Biochemist: The target is DUF1876 domain-containing protein: MSHTVEWKARLHIFEDDEGTTKAHLVLDTGTTALTGHGAAHCHPADANVPEIGDELAAGRAMNDLARKLLQAAERDIEGTGAPRPGTHQAAGWLL

The starting nanobody, numbered sequentially along its chain, is: QVQLVESGGGLVQPGRSLRLSCAASGYTIKNKAMAWYRQAPGKQRELVASIVNVEDIFYADSVKGRFTISRDNGKNTVYLQMNSLKPEDTAVYYCNVWVRDYWGQGTQVTVSS

The two are predicted to dock like this:
């Protein structure tokens, strides 16, 4: 019937005293790991709301990770011997 | 059973170097996220460096340019090369399988005149 797998991720958020927030996200698939990075900068003249910097940096790290994961899937599809599409379409996955 | 064993800590003068090692058993580190953390007395544990591959390495700002994380997949071992050591680098250093919460016992690094 249905089959489930579990992947684990960890996000670290680093806030400095100068309004910079950095996020580092790791996804572990059990066989490999992928990372995503994001940052946000609060201009010194603006009100420092740490939650906004956290949200922006984290969201950007998640987008970066998503991009890397899709690239890994594309490479794995190519490894099945399917011809590389001239545009963006991998054989058998999204027609 | 996963086991991580850190070594290479010690007492050194400021400006000197140390190389920490983390030997893993019961877990293959190739293509896995590995990290070094440190904890100074009275402080929270902080991430120092992490590695997935040679193009995917993170350093905390406080150690960037001075510390280098690397691994030897053949020896199933992660390293932390620590150059230009400062008194504020004094801490217990822990190796970790990132996201899996496998931790070693730690190795003490003390930087003092």
């Amino acid at each position: 019937m249905s089959h489930t797998v579990e992947w684990k991720a960890r996000l670290h958020i680093f806030e400095d005293d100068e309004g910079t927030t950095k996020a580092h996200l790791v996804l572990d698939t059990g066989t490999t790991a992928l990372t995503g990075h994001g940052a946000a900068h609060c201009h010194p003249a603006d009100a420092n709301v740490p939650e906004i910097g956290d949200e922006l940096a984290a969201g950007r790290a998640m987008n970066d990770l998503a991009r890397k994961l899709l690239q890994a899937a594309e490479r794995d599809i190519e490894g099945t011997g399917a011809p590389r599409p001239g545009t963006h379409q991998a054989a058998g996955w999204l027609l | 059973q996963v086991q991580l064993v850190e070594s290479g800590g010690g007492l050194v003068q400021p400006g000197r170097s140390l190389r920490l090692s983390c030997a893993a058993s019961g877990y293959t580190i190739k293509n896995k996220a590995m990290a070094w953390y440190r904890q100074a007395p009275g402080k929270q544990r902080e991430l120092v460096a992490s590695i997935v591959n040679v193009e995917d390495i993170f350093y905390a700002d406080s150690v960037k340019g001075r510390f280098t994380i690397s691994r030897d997949n053949g020896k199933n071992t992660v390293y932390l090369q620590m150059n230009s050591l400062k008194p504020e680098d004094t801490a217990v250093y822990y190796c970790n399988v990132w996201v899996r919460d496998y931790w070693g016992q730690g190795t003490q690094v003390t930087v003092s005149s």

Structural biologist: All structures and effects here are computed rather than measured, by comparing predicted interfaces.

Biochemist: What happens with the binder swaps Y to F at position 27, A to I at position 33 and D to S at position 56?

Structural biologist: They are predicted to diminish binding, so the starting design remains the parent, the best so far. In CDR1, binder Y27 and A33 only graze the target, while D56 in CDR2 hydrogen-bonds to target T35. The variant cannot be placed reliably, leaving the responsible swap unknown.

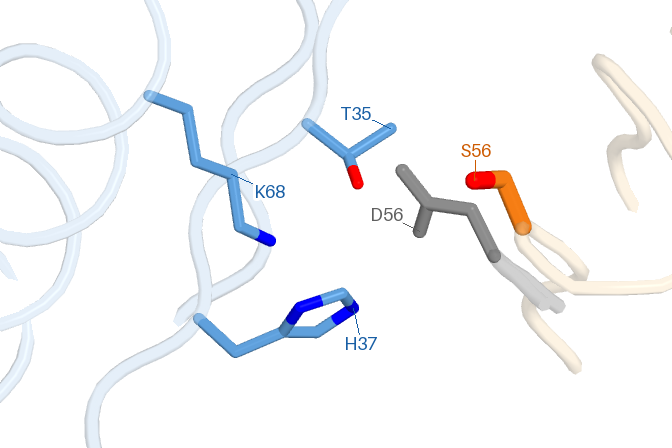
D to S at position 56, with the old side chain gray, the new one orange and target T35, H37 and K68 blue. In every panel, a dashed line is a polar contact in that particular model; some don't hold up in repeat predictions, and the text doesn't count them.

Biochemist: And N to K at position 31, S to N at position 50 and V to F at position 99?

Structural biologist: This step is also predicted to diminish binding. The parent's V99, in CDR3, nestles against target A9, R10, V26 and D28. Phenylalanine may be too large there, though the new pose is uncertain and the other swaps could contribute.

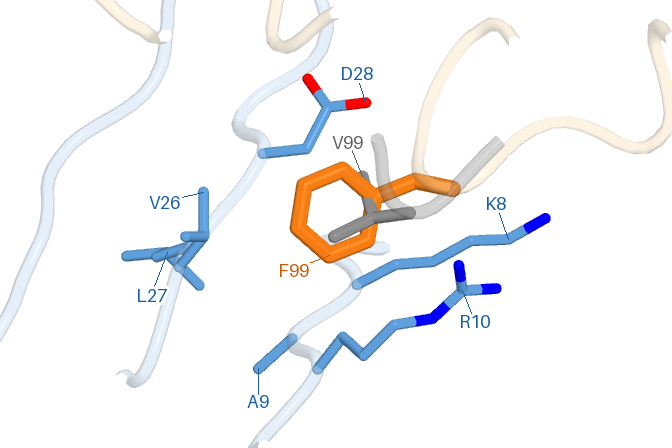
V to F at position 99, near target A9, R10, V26 and D28.

Biochemist: What about Y to H at position 27, A to M at position 33 and D to A at position 56?

Structural biologist: Predicted binding diminishes. Alanine cannot make the side-chain hydrogen bond that D56 offers target T35, and methionine adds length where the binder just brushes target V26 and A33. Without a dependable pose, either explanation is tentative.

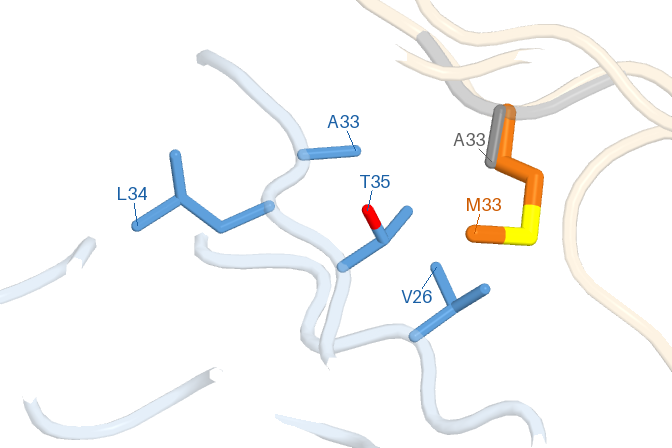
A to M at position 33, overlaid on the parent's pose near target V26 and A33.

Biochemist: How does S to N at position 50 fare with V to Y at position 99?

Structural biologist: The pair is predicted to diminish binding. Binder S50, in CDR2, sits just within reach of target H24, while V99 is already surrounded by target residues. Both replacements are larger, so crowding is plausible, but their contacts are unresolved.

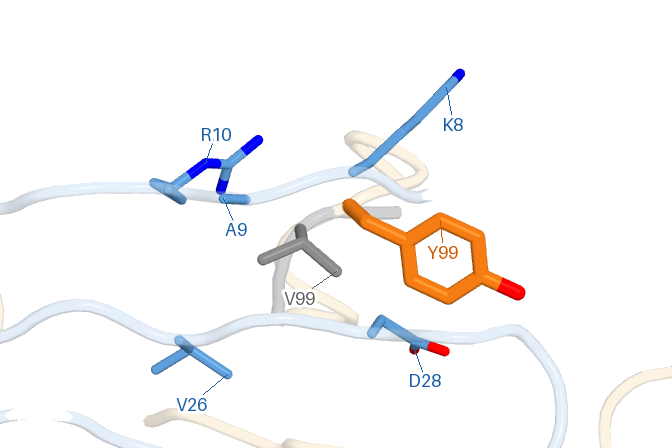
V to Y at position 99, beside target R10, V26 and D28.

Biochemist: And D to Y at position 56 with V to I at position 99?

Structural biologist: Binding is again predicted to diminish. Isoleucine adds just one carbon to the valine packed by target V26, whereas tyrosine puts a bulky ring in place of a short partner for target T35. No clear pose emerges to separate their effects.

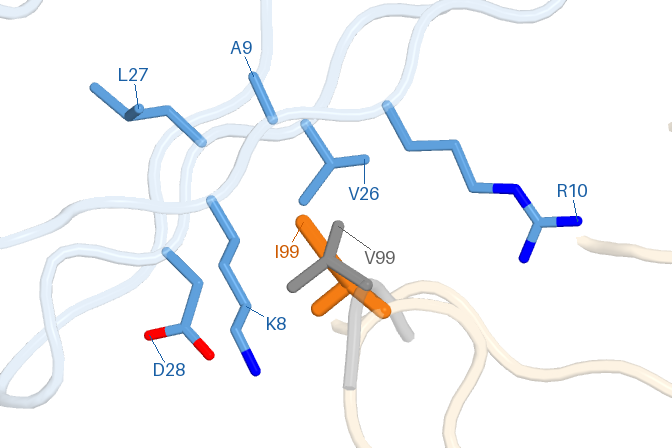
V to I at position 99, with target A9, R10, V26 and D28.

Biochemist: What comes of D to L at position 56 and D to G at position 101?

Structural biologist: They are expected to diminish binding. The parent's D101, in CDR3, forms a salt bridge with target R10, and its D56 bonds to target T35. The variant's placement is doubtful, but neither leucine nor glycine has a side chain capable of those interactions.

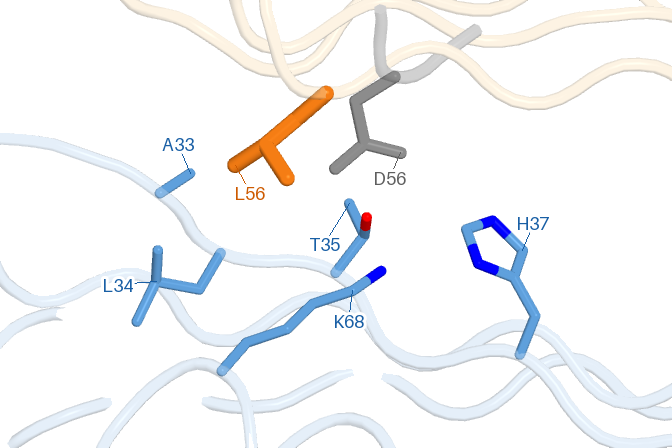
D to L at position 56, near target T35, H37 and K68.

Biochemist: How about A to V at position 33 and F to L at position 58?

Structural biologist: That diminishes predicted binding. Binder F58, in CDR2, rests against the rings of target F14 and H24. Leucine stays hydrophobic but lacks a flat aromatic face, which may matter. There is no trustworthy pose to confirm that or exclude an effect of the valine.

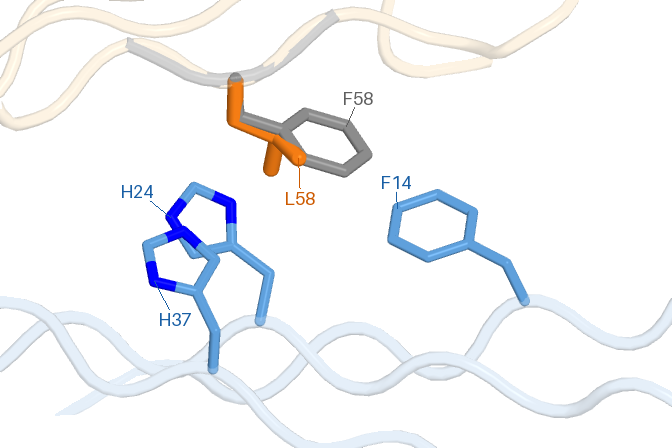
F to L at position 58, overlaid on the parent's pose beside target F14, H24 and H37.

Biochemist: And N to L at position 31 with V to W at position 52?

Structural biologist: The prediction is diminished binding. Binder N31 makes a backbone-to-backbone hydrogen bond with target A33, which V52 in CDR2 also touches. Leucine could keep a backbone bond, but tryptophan might push the chains apart. That is conjecture, since the new arrangement is unclear.

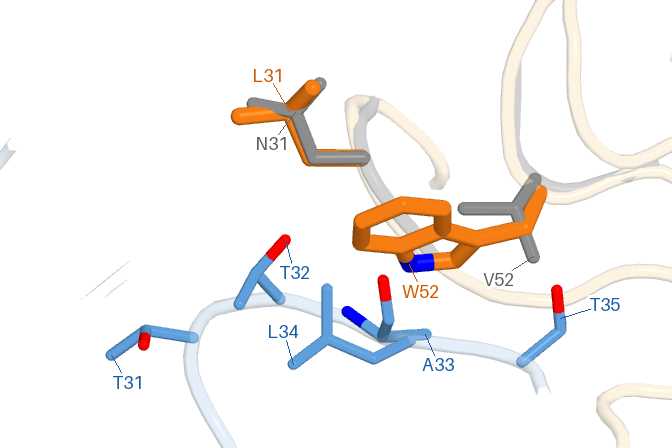
V to W at position 52 and N to L at position 31, overlaid on the parent's pose near target T32 and A33.

Biochemist: What of A to L at position 33, S to A at position 50 and D to E at position 101?

Structural biologist: Together they are predicted to diminish binding. Glutamate keeps the charge that pairs with target R10 but carries it farther out, and the other swaps alter marginal contacts. With no settled pose, the contacts do not explain this result.

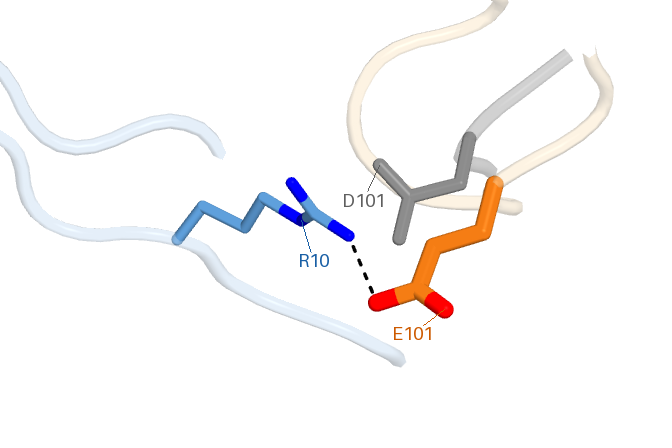
D to E at position 101, with target R10.

Biochemist: And D to E at position 56, F to Y at position 58 and R to E at position 100?

Structural biologist: Predicted binding is essentially unchanged, so the parent stays. Binder E56 keeps the hydrogen bond to target T35 and adds a salt bridge with K68. Binder Y58 extends its packing to target H37.

In CDR3, R100 pairs with target D28 but lies near the positive K8, whereas E100 pairs with that lysine instead. Binder K32 takes over the bridge to D28, and N31 loses its backbone bond. The gains and losses may cancel.

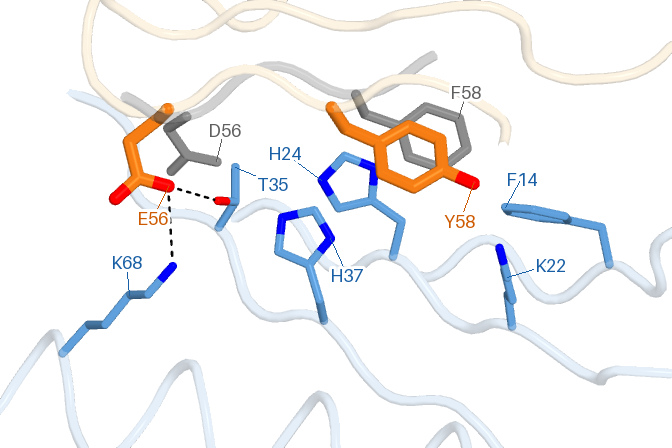
D to E at position 56 and F to Y at position 58, with target F14, H24, T35, H37 and K68.

Biochemist: What about D to L at position 56, F to A at position 58 and V to W at position 99?

Structural biologist: These are predicted to diminish binding. They remove the polar partner of target T35, strip away the ring against target F14 and H24, and add bulk near target V26. Any could hurt, and the variant has no reliable placement.

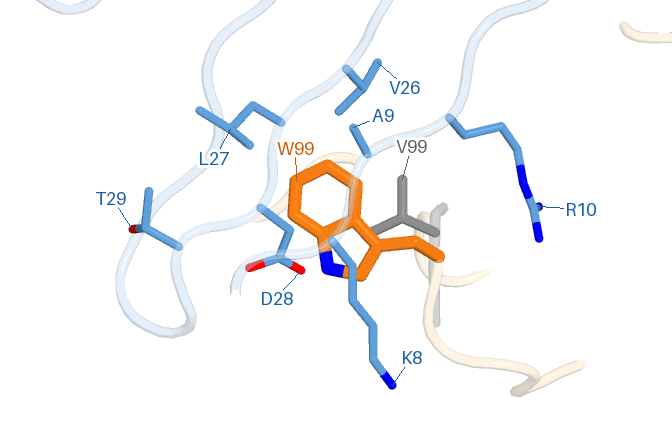
V to W at position 99, overlaid on the parent's pose among target R10, V26 and D28.

Biochemist: And S to P at position 50, V to N at position 52 and R to L at position 100?

Structural biologist: Modelled binding diminishes. Proline may distort the strand entering CDR2, asparagine puts a polar group by target A33, and leucine cannot keep the salt bridge to target D28. These remain possibilities, because the pose is uncertain.

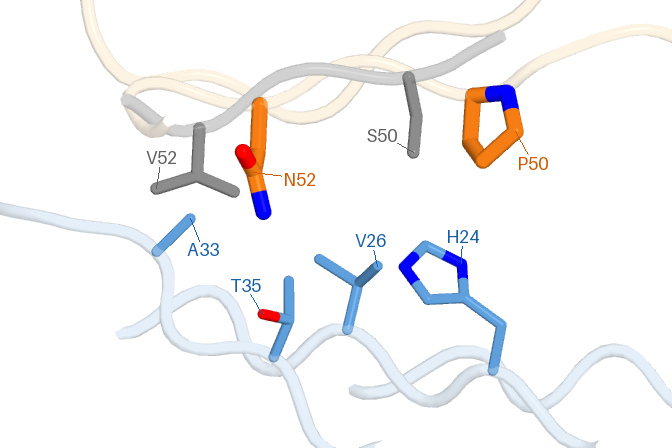
V to N at position 52 and S to P at position 50, near target H24, V26, A33 and T35.

Biochemist: How do Y to A at position 27 and V to S at position 52 fare?

Structural biologist: They are predicted to diminish binding. Binder Y27 hardly reaches target D28, while V52 makes a nonpolar contact with target A33. Serine may serve that contact poorly, or the tyrosine may support CDR1's shape. The modelled complex is too uncertain to say.

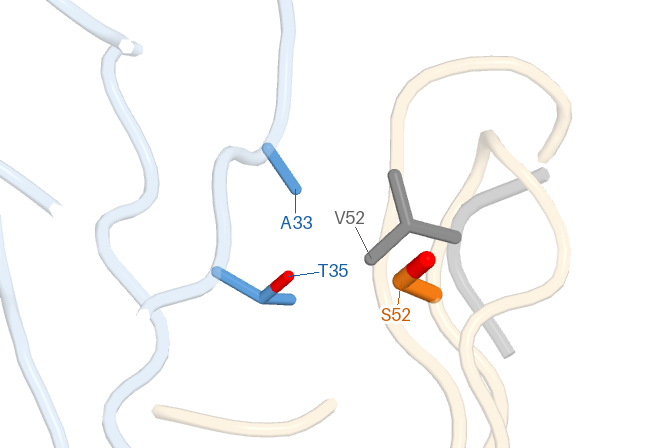
V to S at position 52, beside target A33 and T35.

Biochemist: What about K to R at position 32 and V to P at position 99?

Structural biologist: This step is predicted to boost binding and becomes the parent. In CDR1, K32 simply leans on target T31, whereas R32 forms a salt bridge with target D28 and a hydrogen bond to the backbone of G30. Arginine's broad charged end suits such paired interactions.

Binder P99 lies against target K8 and D28 and may stiffen CDR3. Its neighbour W98 shifts from target H12 and H24 toward K8, A9 and D28, and binder N31 loses its backbone bond. Neither swap can take sole credit.

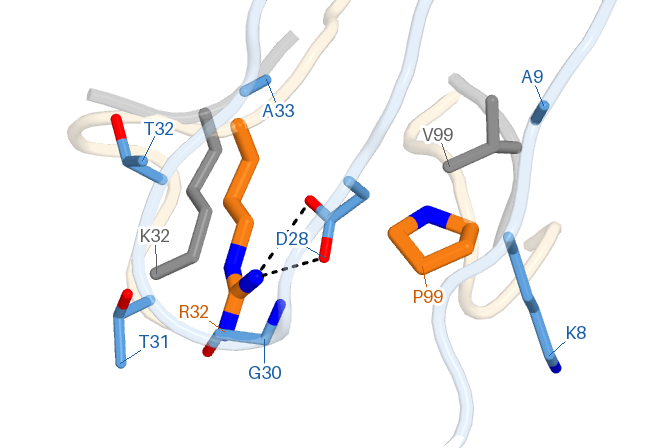
V to P at position 99 and K to R at position 32, with target K8, D28, G30 and T31.

Biochemist: And V to N at position 52, F to Y at position 58 and P to E at position 99?

Structural biologist: Binding is predicted to diminish sharply, so these are dropped. Glutamate brings negative charge to where P99 touches target D28, suggesting repulsion. Asparagine may also spoil the valine's packing on target A33 and T35. No credible pose shows what any of the swaps does.

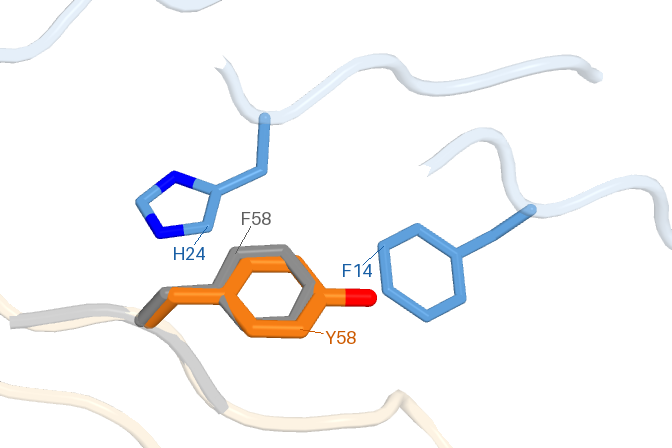
F to Y at position 58, overlaid on the parent's pose with target F14 and H24.

Biochemist: What comes of D to S at position 56 and W to E at position 98?

Structural biologist: They are predicted to boost binding greatly, and both pass into the parent. In CDR3, W98 spreads over target K8, A9, R10, V26 and D28. The smaller E98 lies against target R10 and H12 and hydrogen-bonds to the histidine, so an acid plausibly suits this patch better. Binder S56 keeps the bond to target T35.

Binder N31 regains its backbone bond to target A33, and CDR1 settles against target T31 and T32. In the framework, Y37 loses its bonds to target R10 and H12, and L47 leaves target F14. The gain belongs to the two swaps jointly.

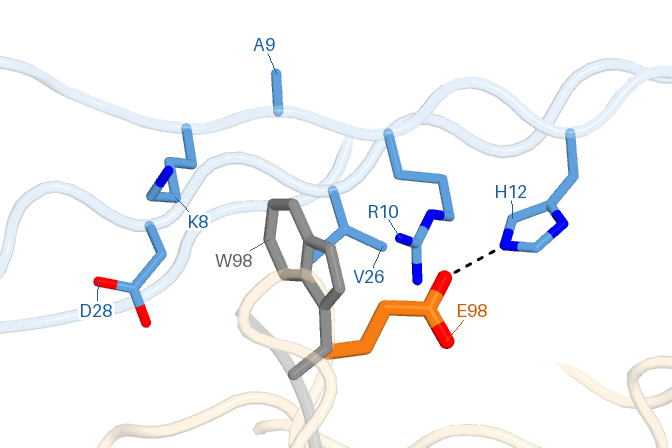
W to E at position 98, among target K8, R10, H12, V26 and D28.

Biochemist: And M to I at position 34, S to T at position 50 and R to L at position 100?

Structural biologist: A boost in binding is predicted, making this the parent. Binder T50 hydrogen-bonds to target H24, which serine scarcely reaches. L100 gives up the salt bridge to target D28 and packs against K8 and D28, perhaps affordable because binder R32 already pairs with that acid. I34 in CDR1, like the methionine, has no lasting target contact. Binder Y37 recovers its bond to target H12, and N31 and R32 gain contacts with target T32. The individual contributions are not separable.

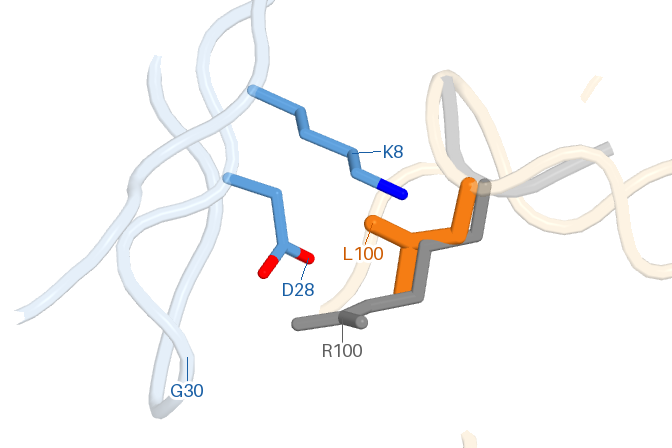
R to L at position 100, near target K8, D28 and G30.

Biochemist: How about Y to R at position 27 and N to Y at position 96?

Structural biologist: Those are predicted to diminish binding severely, and the parent stands. Binder Y27 only skims target D28, as N96 in CDR3 does target R10. Such faint contacts do not explain the loss, and the new pose is unresolved.

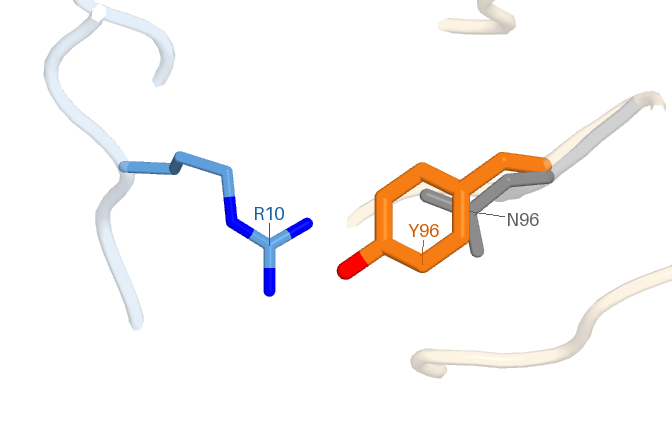
N to Y at position 96, overlaid on the parent's pose beside target R10.

Biochemist: And R to W at position 32, F to Q at position 58 and D to E at position 101?

Structural biologist: Predicted binding diminishes steeply, so none is kept. Tryptophan cannot reproduce the arginine's salt bridge to target D28, glutamine lacks the ring that meets target F14 and H24, and glutamate lengthens the partner of target R10. Several anchors may suffer together, though no dependable pose shows it.

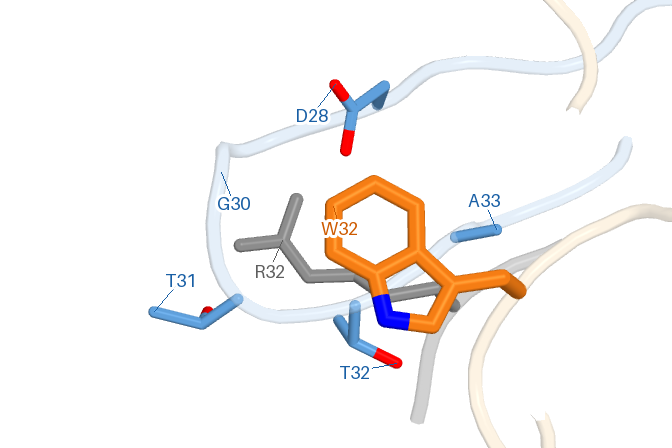
R to W at position 32, with target D28, G30, T31 and T32.

Biochemist: Which design is best overall?

Structural biologist: The one carrying R32, I34, T50, S56, E98, P99 and L100, which together are predicted to boost binding greatly over the start, with a confidently modelled interface: QVQLVESGGGLVQPGRSLRLSCAASGYTIKNRAIAWYRQAPGKQRELVATIVNVESIFYADSVKGRFTISRDNGKNTVYLQMNSLKPEDTAVYYCNVEPLDYWGQGTQVTVSS

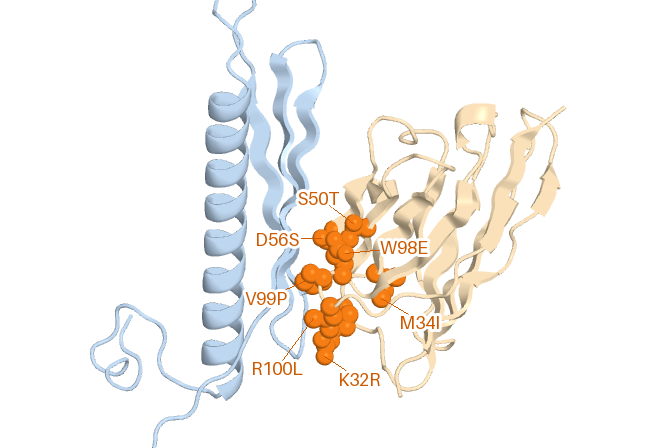
The whole final complex, with the target pale blue, the binder pale orange and side chains that differ from the start as orange spheres.

Biochemist: So what does this target want from a binder?

Structural biologist: The predictions favor polar partners along its strands. Acids at binder positions 98 and 101 pair with target R10, while binder E98 and Y37 hydrogen-bond to target H12. Small hydroxyl side chains at positions 50 and 56 reach target H24 and T35, and framework D61 pairs with target K22. By the target's loop, they favor arginine at position 32 for D28 and G30, with the backbone of binder N31 bonded to target A33.

For packing, they favor an aromatic ring at binder position 58, valine at 52, proline at 99 and leucine at 100. They disfavor combinations that enlarge binder A33, put aromatics or an acid at 99, remove the ring at 58, place hydrophobic residues at 56 or replace V52 or D101. Every step combines swaps, so these preferences are inferences: S56 and L100 each appear in both a losing step and a winning one.